The target is an HPr family phosphocarrier protein from Intestinimonas: MTTFPIQLTSVSDIKAFVDAASRLDCDVDVICGRYLVDGKSIMGLFSIDLSEPIHVQVQGSQAQADIFMRAIQKFLIK

The starting binder is a nanobody: QVQLVESGGGLVQAEGSLRLSCLVSGDTFSNYSQGWYRQAPGKQREFVARIGPGGSIDYADSVRGRFTISKDNSKKTLYLQMGSLQPEDTAVYYCRLTSEFVYWGQGTQVTVSS

Backbone model:
Amino acid sequence: MTTFPIQLTSVSDIKAFVDAASRLDCDVDVICGRYLVDGKSIMGLFSIDLSEPIHVQVQGSQAQADIFMRAIQKFLIK
Amino acid sequence: QVQLVESGGGLVQAEGSLRLSCLVSGDTFSNYSQGWYRQAPGKQREFVARIGPGGSIDYADSVRGRFTISKDNSKKTLYLQMGSLQPEDTAVYYCRLTSEFVYWGQGTQVTVSS
Repeated sequence: MTTFPIQLTSVSDIKAFVDAASRLDCDVDVICGRYLVDGKSIMGLFSIDLSEPIHVQVQGSQAQADIFMRAIQKFLIK
Repeated sequence: QVQLVESGGGLVQAEGSLRLSCLVSGDTFSNYSQGWYRQAPGKQREFVARIGPGGSIDYADSVRGRFTISKDNSKKTLYLQMGSLQPEDTAVYYCRLTSEFVYWGQGTQVTVSS
């Protein structure tokens, strides 16, 4: 289980993130404060405060996490 | 507020069977995905079974043919029927429920002895 920080700042960013998450064959959880949001749910991501960095958990193998991180690399905080 | 309570775990001999239940309390059970995960000591949590939004069912290869996921919407309960259990199936089993938000149960221990 791999957890990493991201930043999403626009509707376009959210749509791109959800599209990438939906292509992954494992579950993706998004952590915002005390809430977990389904990373494959566009309604879920619109329901939380994205003004601060959020964290992603890939509920799969490290290989699946690596694939997803490459797909969303422009949102990664480094 | 949504809470998930797993039950039905315990000690069972190899080749035995167990039925896990996950009772959802609160005002919601409608979601897009309902599933089970497990975590053995020293290992990462791994996918076991899922009922998707359209009712499609998916299993990890390691349990396909031995485990059956089902649900009863009127009782707000998710089930995992586990058959032909092996020592390698020993783990804490978690239920997971999603809508816009994700909920995890606290887990139930399954121990399979040889």

The site on the target takes in strand residues Asp29, Tyr35, Leu36, Val37 and Asp38, helix residues Met43, Gly44 and Ser47, and loop residues Met1, Asp25, Asp27, Ser41 and Gln59. Numbering runs sequentially along each chain, without an antibody scheme. Every structure and every effect on binding here is computed, not measured. Each mutant is made from, and compared with, the best design so far, which we call the reference.

Q: What do you predict for target engagement when we mutate binder Glu100 to Asp?

A: Probably stronger engagement. In CDR3, Glu100 makes a backbone hydrogen bond with target Asp38. Asp keeps it, adds a hydrogen bond to target Ser41 and settles against Met43 and Gly44, although binder Arg45 loses its bond to target Gln59. The charge is unchanged, so the shorter side chain presumably fits better. This mutant becomes the reference.

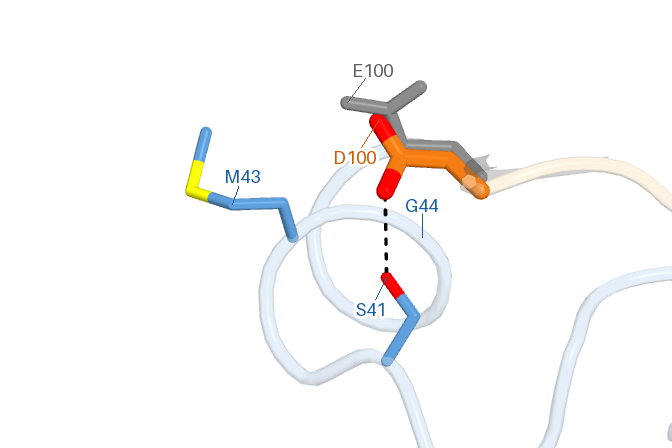
Binder Glu100 to Asp, with the old side chain gray, the new one orange, and target Ser41, Met43 and Gly44 blue. The close-ups each come from a single predicted structure, whose polar contacts are dashed; the text goes by what most predictions agree on, which may be fewer bonds.

Q: Is a mutant combining Arg50 to Leu, Arg96 to Tyr, Asp100 to Ser and Phe101 to Lys predicted to be the better binder?

A: No, it is predicted to be far worse. In the reference, Arg50 in CDR2 forms a salt bridge with target Asp27, Arg96 in CDR3 pairs with target Asp27 and Asp29, and Phe101 lies against target Tyr35 and Val37. With these and Asp100 replaced, the binder cannot be placed reliably, and we cannot yet divide the blame.

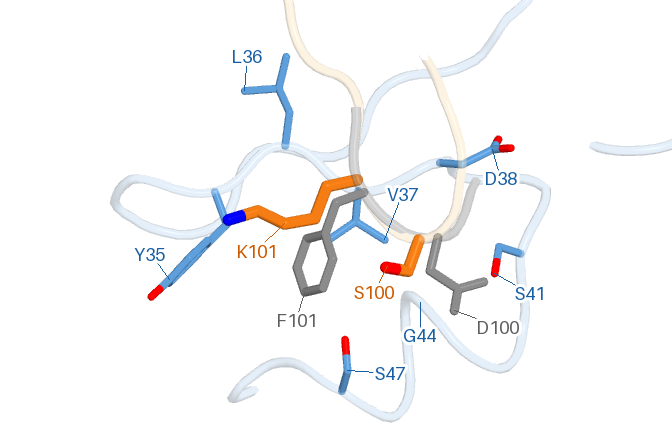
Asp100 to Ser and Phe101 to Lys, overlaid on the reference pose near target Tyr35, Val37, Asp38 and Ser41.

Q: Would Arg96 to His likely compromise the binder's hold on the target?

A: Yes, likely severely. Arginine is long and positively charged, well suited to bridging target Asp27 and Asp29. Histidine is shorter and mostly neutral. No dependable complex emerges, so the loss of those salt bridges is our inference.

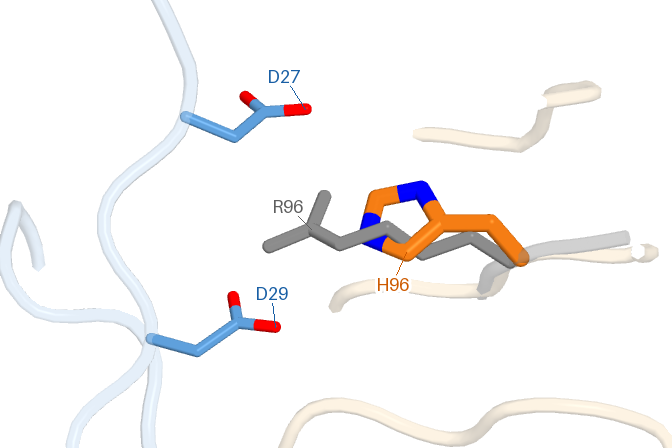
Arg96 to His, overlaid on the reference pose beside target Asp27 and Asp29.

Q: With binder Val102 to Thr, is binding tightened or loosened?

A: Loosened, by the look of the model. Val102 in CDR3 nestles among target Asp29, Leu36, Val37 and Asp38, with a backbone hydrogen bond to Leu36. Thr keeps that bond and gains one to Asp29, but loses touch with Val37 and Asp38, while binder Trp104 loses its own bond to Asp29. The hydroxyl seems a poor trade for a snugly packed methyl group, and Val stays.

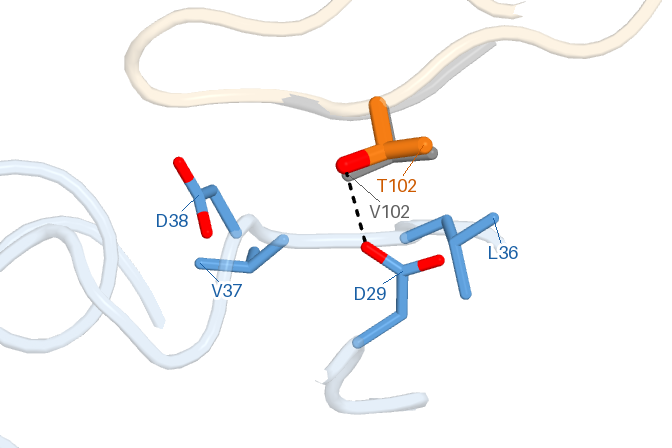
Val102 to Thr, with target Asp29, Leu36, Val37 and Asp38.

Q: Would binder Phe101 to Gln be a gain or a loss for binding?

A: A large predicted loss. The phenyl ring offers a broad nonpolar face to target Tyr35 and Val37, which a flexible, polar glutamine probably cannot match. The mutant has no trustworthy pose from which to read new contacts.

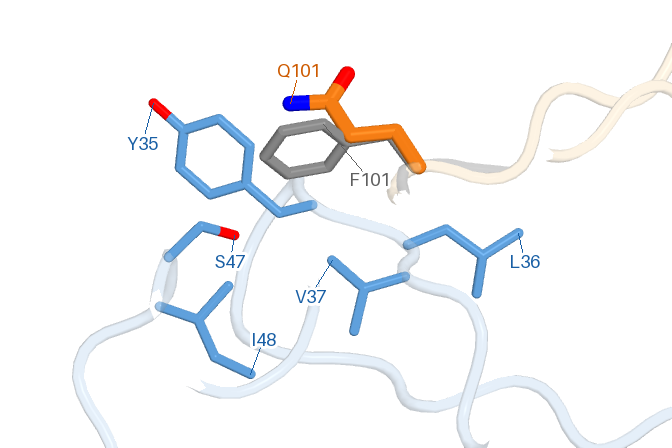
Phe101 to Gln, with target Tyr35, Leu36, Val37, Ser47 and Ile48.

Q: What consequence do you expect for target engagement from binder Arg96 to Ile?

A: Probably much weaker engagement. Isoleucine has no charge to offer target Asp27 and Asp29, and the binding arrangement is again uncertain. Together with histidine, it suggests that this position depends on arginine's charge, its reach, or both.

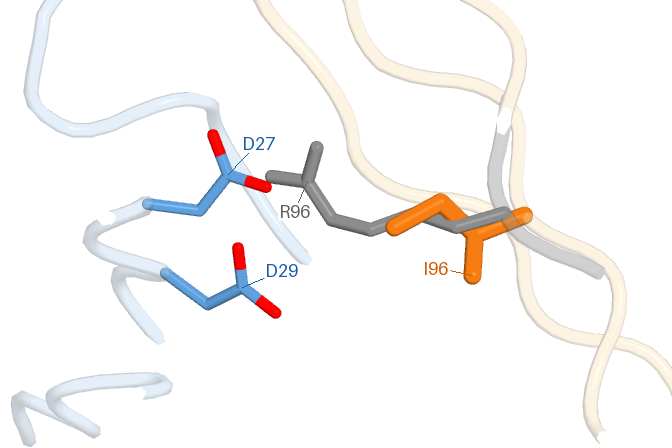
Arg96 to Ile, overlaid on the reference pose beside target Asp27 and Asp29.

Q: Is the mutant with Thr98 to Leu and Asp100 to Gly predicted to be the better binder?

A: No, predicted far worse, with no convincing placement on the target. Thr98 in CDR3 only grazes target Asp38, whereas Asp100 engages target Ser41, Met43 and Gly44. Glycine removes that side chain and may loosen the loop, but the bulkier leucine could also be responsible.

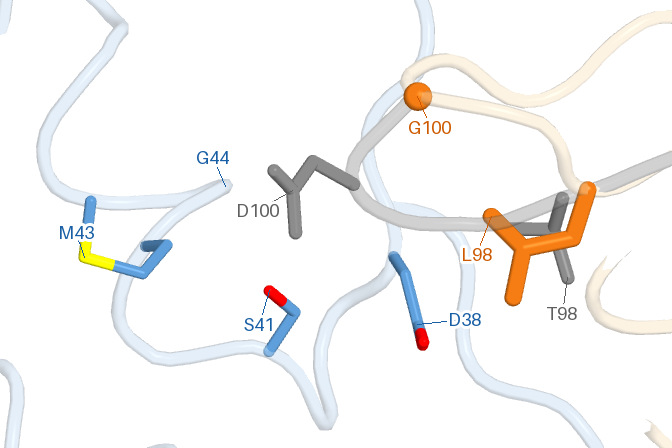
Thr98 to Leu and Asp100 to Gly, with target Asp38, Ser41, Met43 and Gly44.

Q: Would Phe101 to Asn likely compromise the binder's hold?

A: Yes, the predicted hold is far weaker. Like glutamine, asparagine puts a polar amide where the ring meets target Tyr35 and Val37, and no reliable complex results. That patch apparently prefers a large hydrophobic partner.

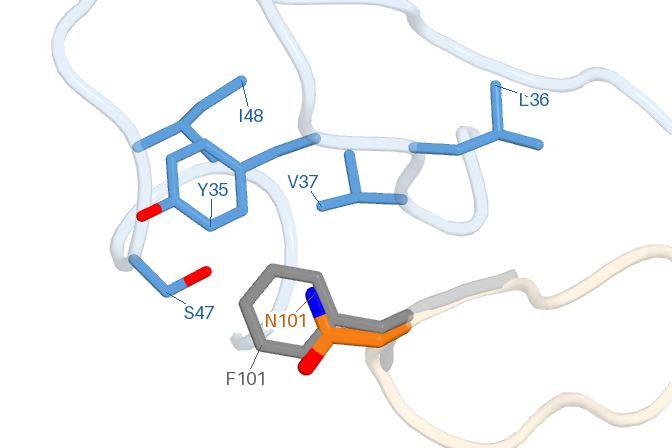
Phe101 to Asn, with target Tyr35, Leu36, Val37, Ser47 and Ile48.

Q: With binder Arg50 to Leu on its own, is binding tightened or loosened?

A: Greatly loosened, according to the prediction. Leucine cannot replace the salt bridge to target Asp27, and the binder finds no well-defined position. Arg96 is still present, so it apparently cannot satisfy this acidic patch alone.

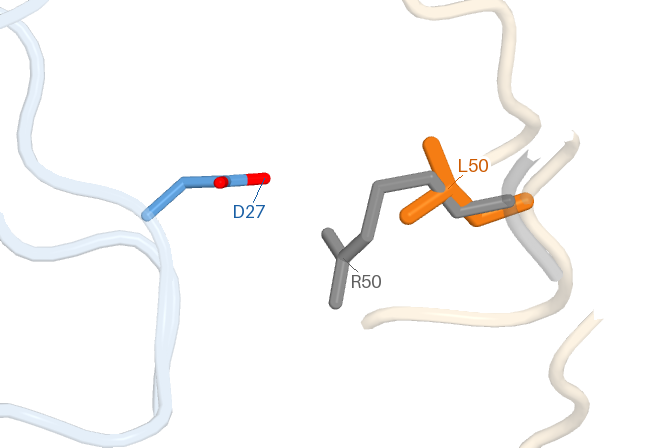
Arg50 to Leu, with target Asp27.

Q: Would binder Thr98 to Lys be a gain or a loss?

A: Neither, as modelled. Where threonine brushes target Asp38, lysine rests against it and forms salt bridges with it and Asp27. Meanwhile binder Asp100 loses contact with target Met43, and binder Val102 with target Val37. The gains and losses may cancel, so a new salt bridge need not mean an improvement. The reference is unchanged.

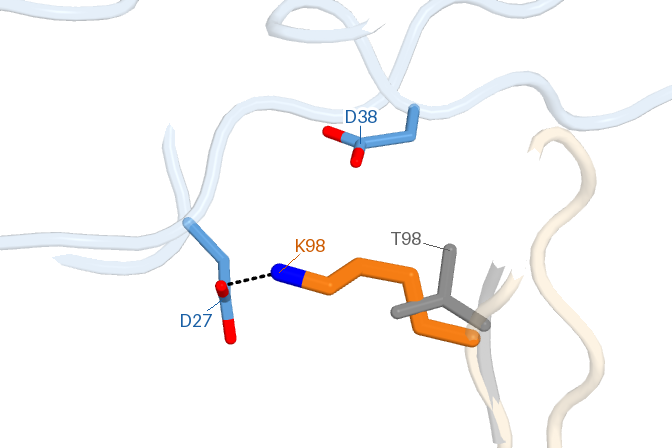
Thr98 to Lys, with target Asp27 and Asp38.

Q: What do you predict for engagement with binder Thr98 to Gly?

A: Probably stronger engagement. Glycine, like threonine, hardly meets target Asp38, so the local contacts do not explain it. Elsewhere, binder framework residue Arg45 regains its hydrogen bond to target Gln59, perhaps through a small shift in how the binder sits. Gly98 enters the reference.

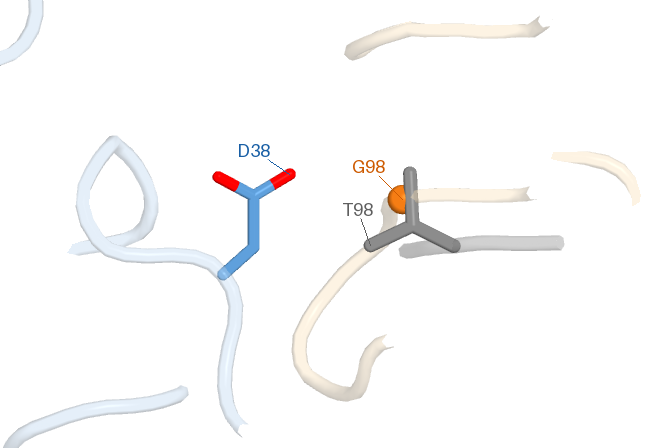
Thr98 to Gly, with target Asp38.

Q: Is the mutant with Tyr32 to His and Ser33 to Arg predicted to be the better binder?

A: Yes, predicted better. In CDR1, Tyr32 leans on target Ser41 and Ser33 hydrogen-bonds to target Asp27. Afterward, His32 has no lasting contact and Arg33 lies along target Lys40. Extra positive charge near an acidic surface may help, but neither mutation is tested alone. Both are carried forward.

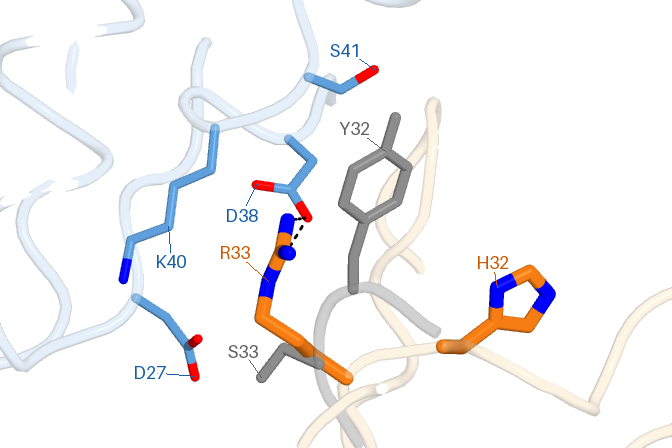
Tyr32 to His and Ser33 to Arg, with target Asp27, Asp38, Lys40 and Ser41.

Q: Would Gln34 to Leu, Gly52 to Ile, Gly54 to Asp and Gly98 to Thr together likely compromise the binder's hold?

A: Unlikely; the hold is predicted to tighten. Position 34 in CDR1 and positions 52 and 54 in CDR2 make no persistent target contact before or after. The restored Thr98 now sits against target Asp38, but binder Val102 loses target Val37, and binder Trp104 loses target Asp29 and Gln59. These changes do not readily explain the gain. All four mutations enter the reference, in which Arg33 now forms salt bridges with target Asp27 and Asp38.

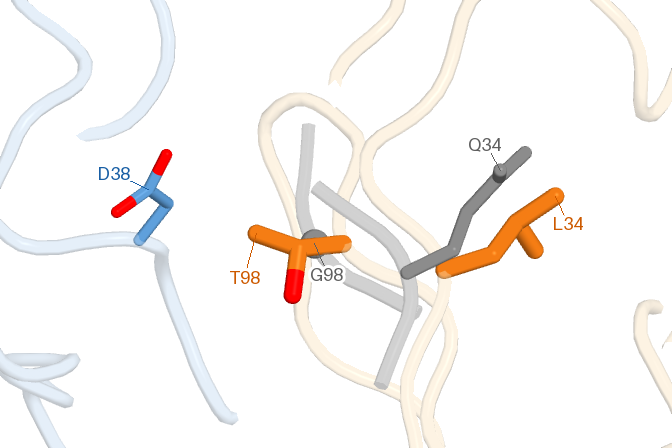
Gly98 to Thr and Gln34 to Leu, with target Asp38.

Q: With binder Arg33 to Tyr, Ile52 to Gly, Asp58 to Ser and Thr98 to Gly, is binding tightened or loosened?

A: Loosened, going by the model. Tyr33 touches target Lys40 in place of arginine's salt bridges. Gly98 only skims target Asp38, Ser58 in CDR2 gains a faint contact with target Asp25, and position 52 remains unengaged. Binder Arg50 picks up target Cys26, but binder Gln44 loses its hydrogen bond to target Met1, and Phe101 slips off target Tyr35. The lost charge pairing is a plausible cause, though not an isolated one.

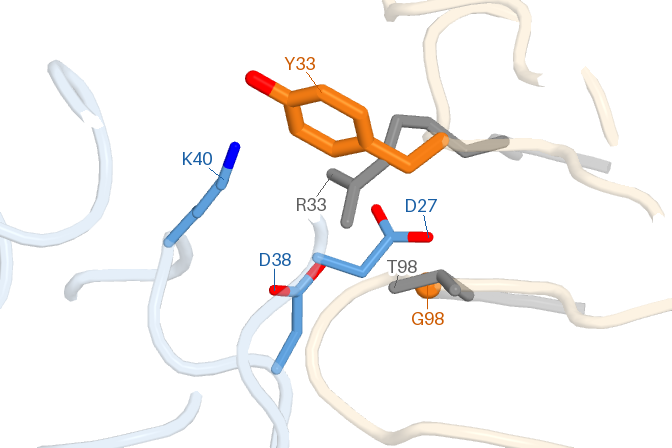
Arg33 to Tyr and Thr98 to Gly, with target Asp27, Asp38 and Lys40.

Q: Would binder Arg33 to Ser with Asp100 to His be a gain or a loss?

A: A predicted loss. Ser33 gives up the salt bridges to target Asp27 and Asp38 and finds no steady partner. His100 keeps the bonds to target Asp38 and Ser41 and the contact with Met43, but loses Gly44. The greater disruption appears to be at position 33, though either mutation could contribute.

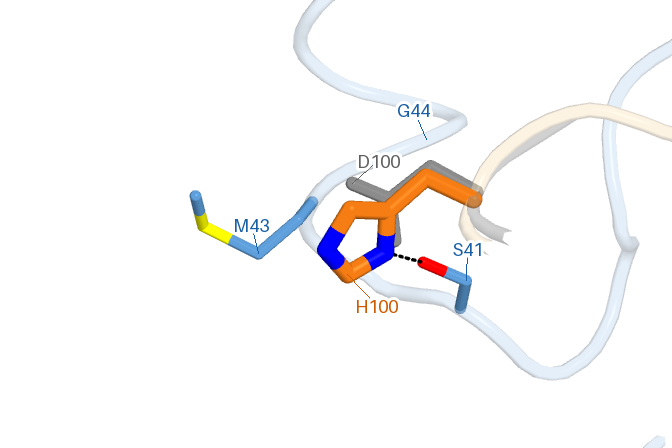
Asp100 to His, with target Ser41, Met43 and Gly44.

Q: What do you predict for engagement with binder Ser99 to Ala and Asp100 to Val?

A: Probably weaker engagement. Position 99 in CDR3 scarcely reaches target Asp38 either way. Val100 retains the backbone bond with Asp38 but loses target Ser41, Met43 and Gly44. Its branched side chain cannot hydrogen-bond, which makes it the likelier cause, although the mutations come together. The reference stands.

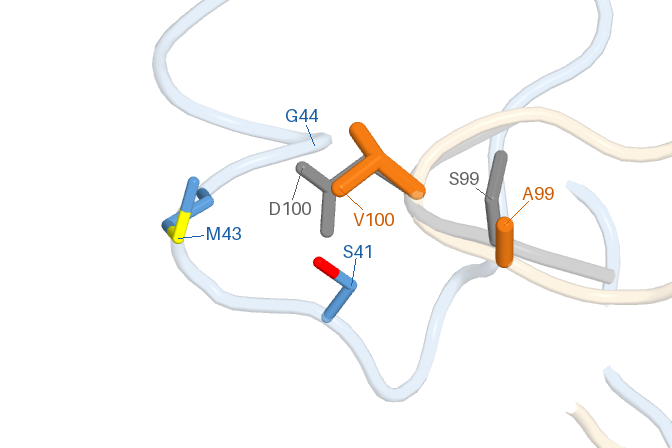
Ser99 to Ala and Asp100 to Val, with target Ser41, Met43 and Gly44.

The best design overall is predicted to bind far better than the start, with a confidently modelled interface. It carries Tyr32 to His, Ser33 to Arg, Gln34 to Leu, Gly52 to Ile, Gly54 to Asp and Glu100 to Asp, with position 98 back at Thr.

Its sequence is: QVQLVESGGGLVQAEGSLRLSCLVSGDTFSNHRLGWYRQAPGKQREFVARIIPDGSIDYADSVRGRFTISKDNSKKTLYLQMGSLQPEDTAVYYCRLTSDFVYWGQGTQVTVSS

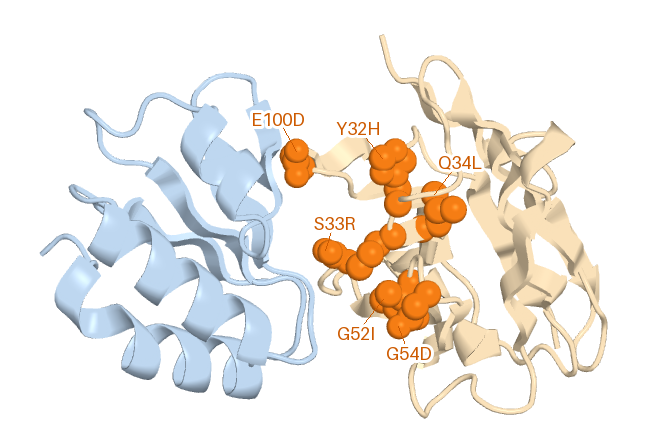
The whole final complex, with the target pale blue, the binder pale orange and the side chains that differ from the start as orange spheres.

So what does this target want from a binder? The predictions favor long, positive side chains facing its aspartates: binder Arg50 for target Asp27, Arg96 for Asp27 and Asp29, and, on less direct evidence, Arg33 for Asp27 and Asp38. They also favor a CDR3 whose backbone pairs with the target strand at Leu36 and Asp38. Along that stretch of the binder, they prefer a short, polar Asp100 beside target Ser41, Met43 and Gly44, an aromatic Phe101 over target Tyr35 and Val37, and a nonpolar Val102 against target Leu36.

Binder position 98 is more forgiving, accommodating Thr, Lys or Gly, and residues without direct contacts may be worth varying. The predictions argue against replacing those arginines with uncharged residues, putting polar side chains at 101 or 102, or counting on a new polar contact when it costs existing packing.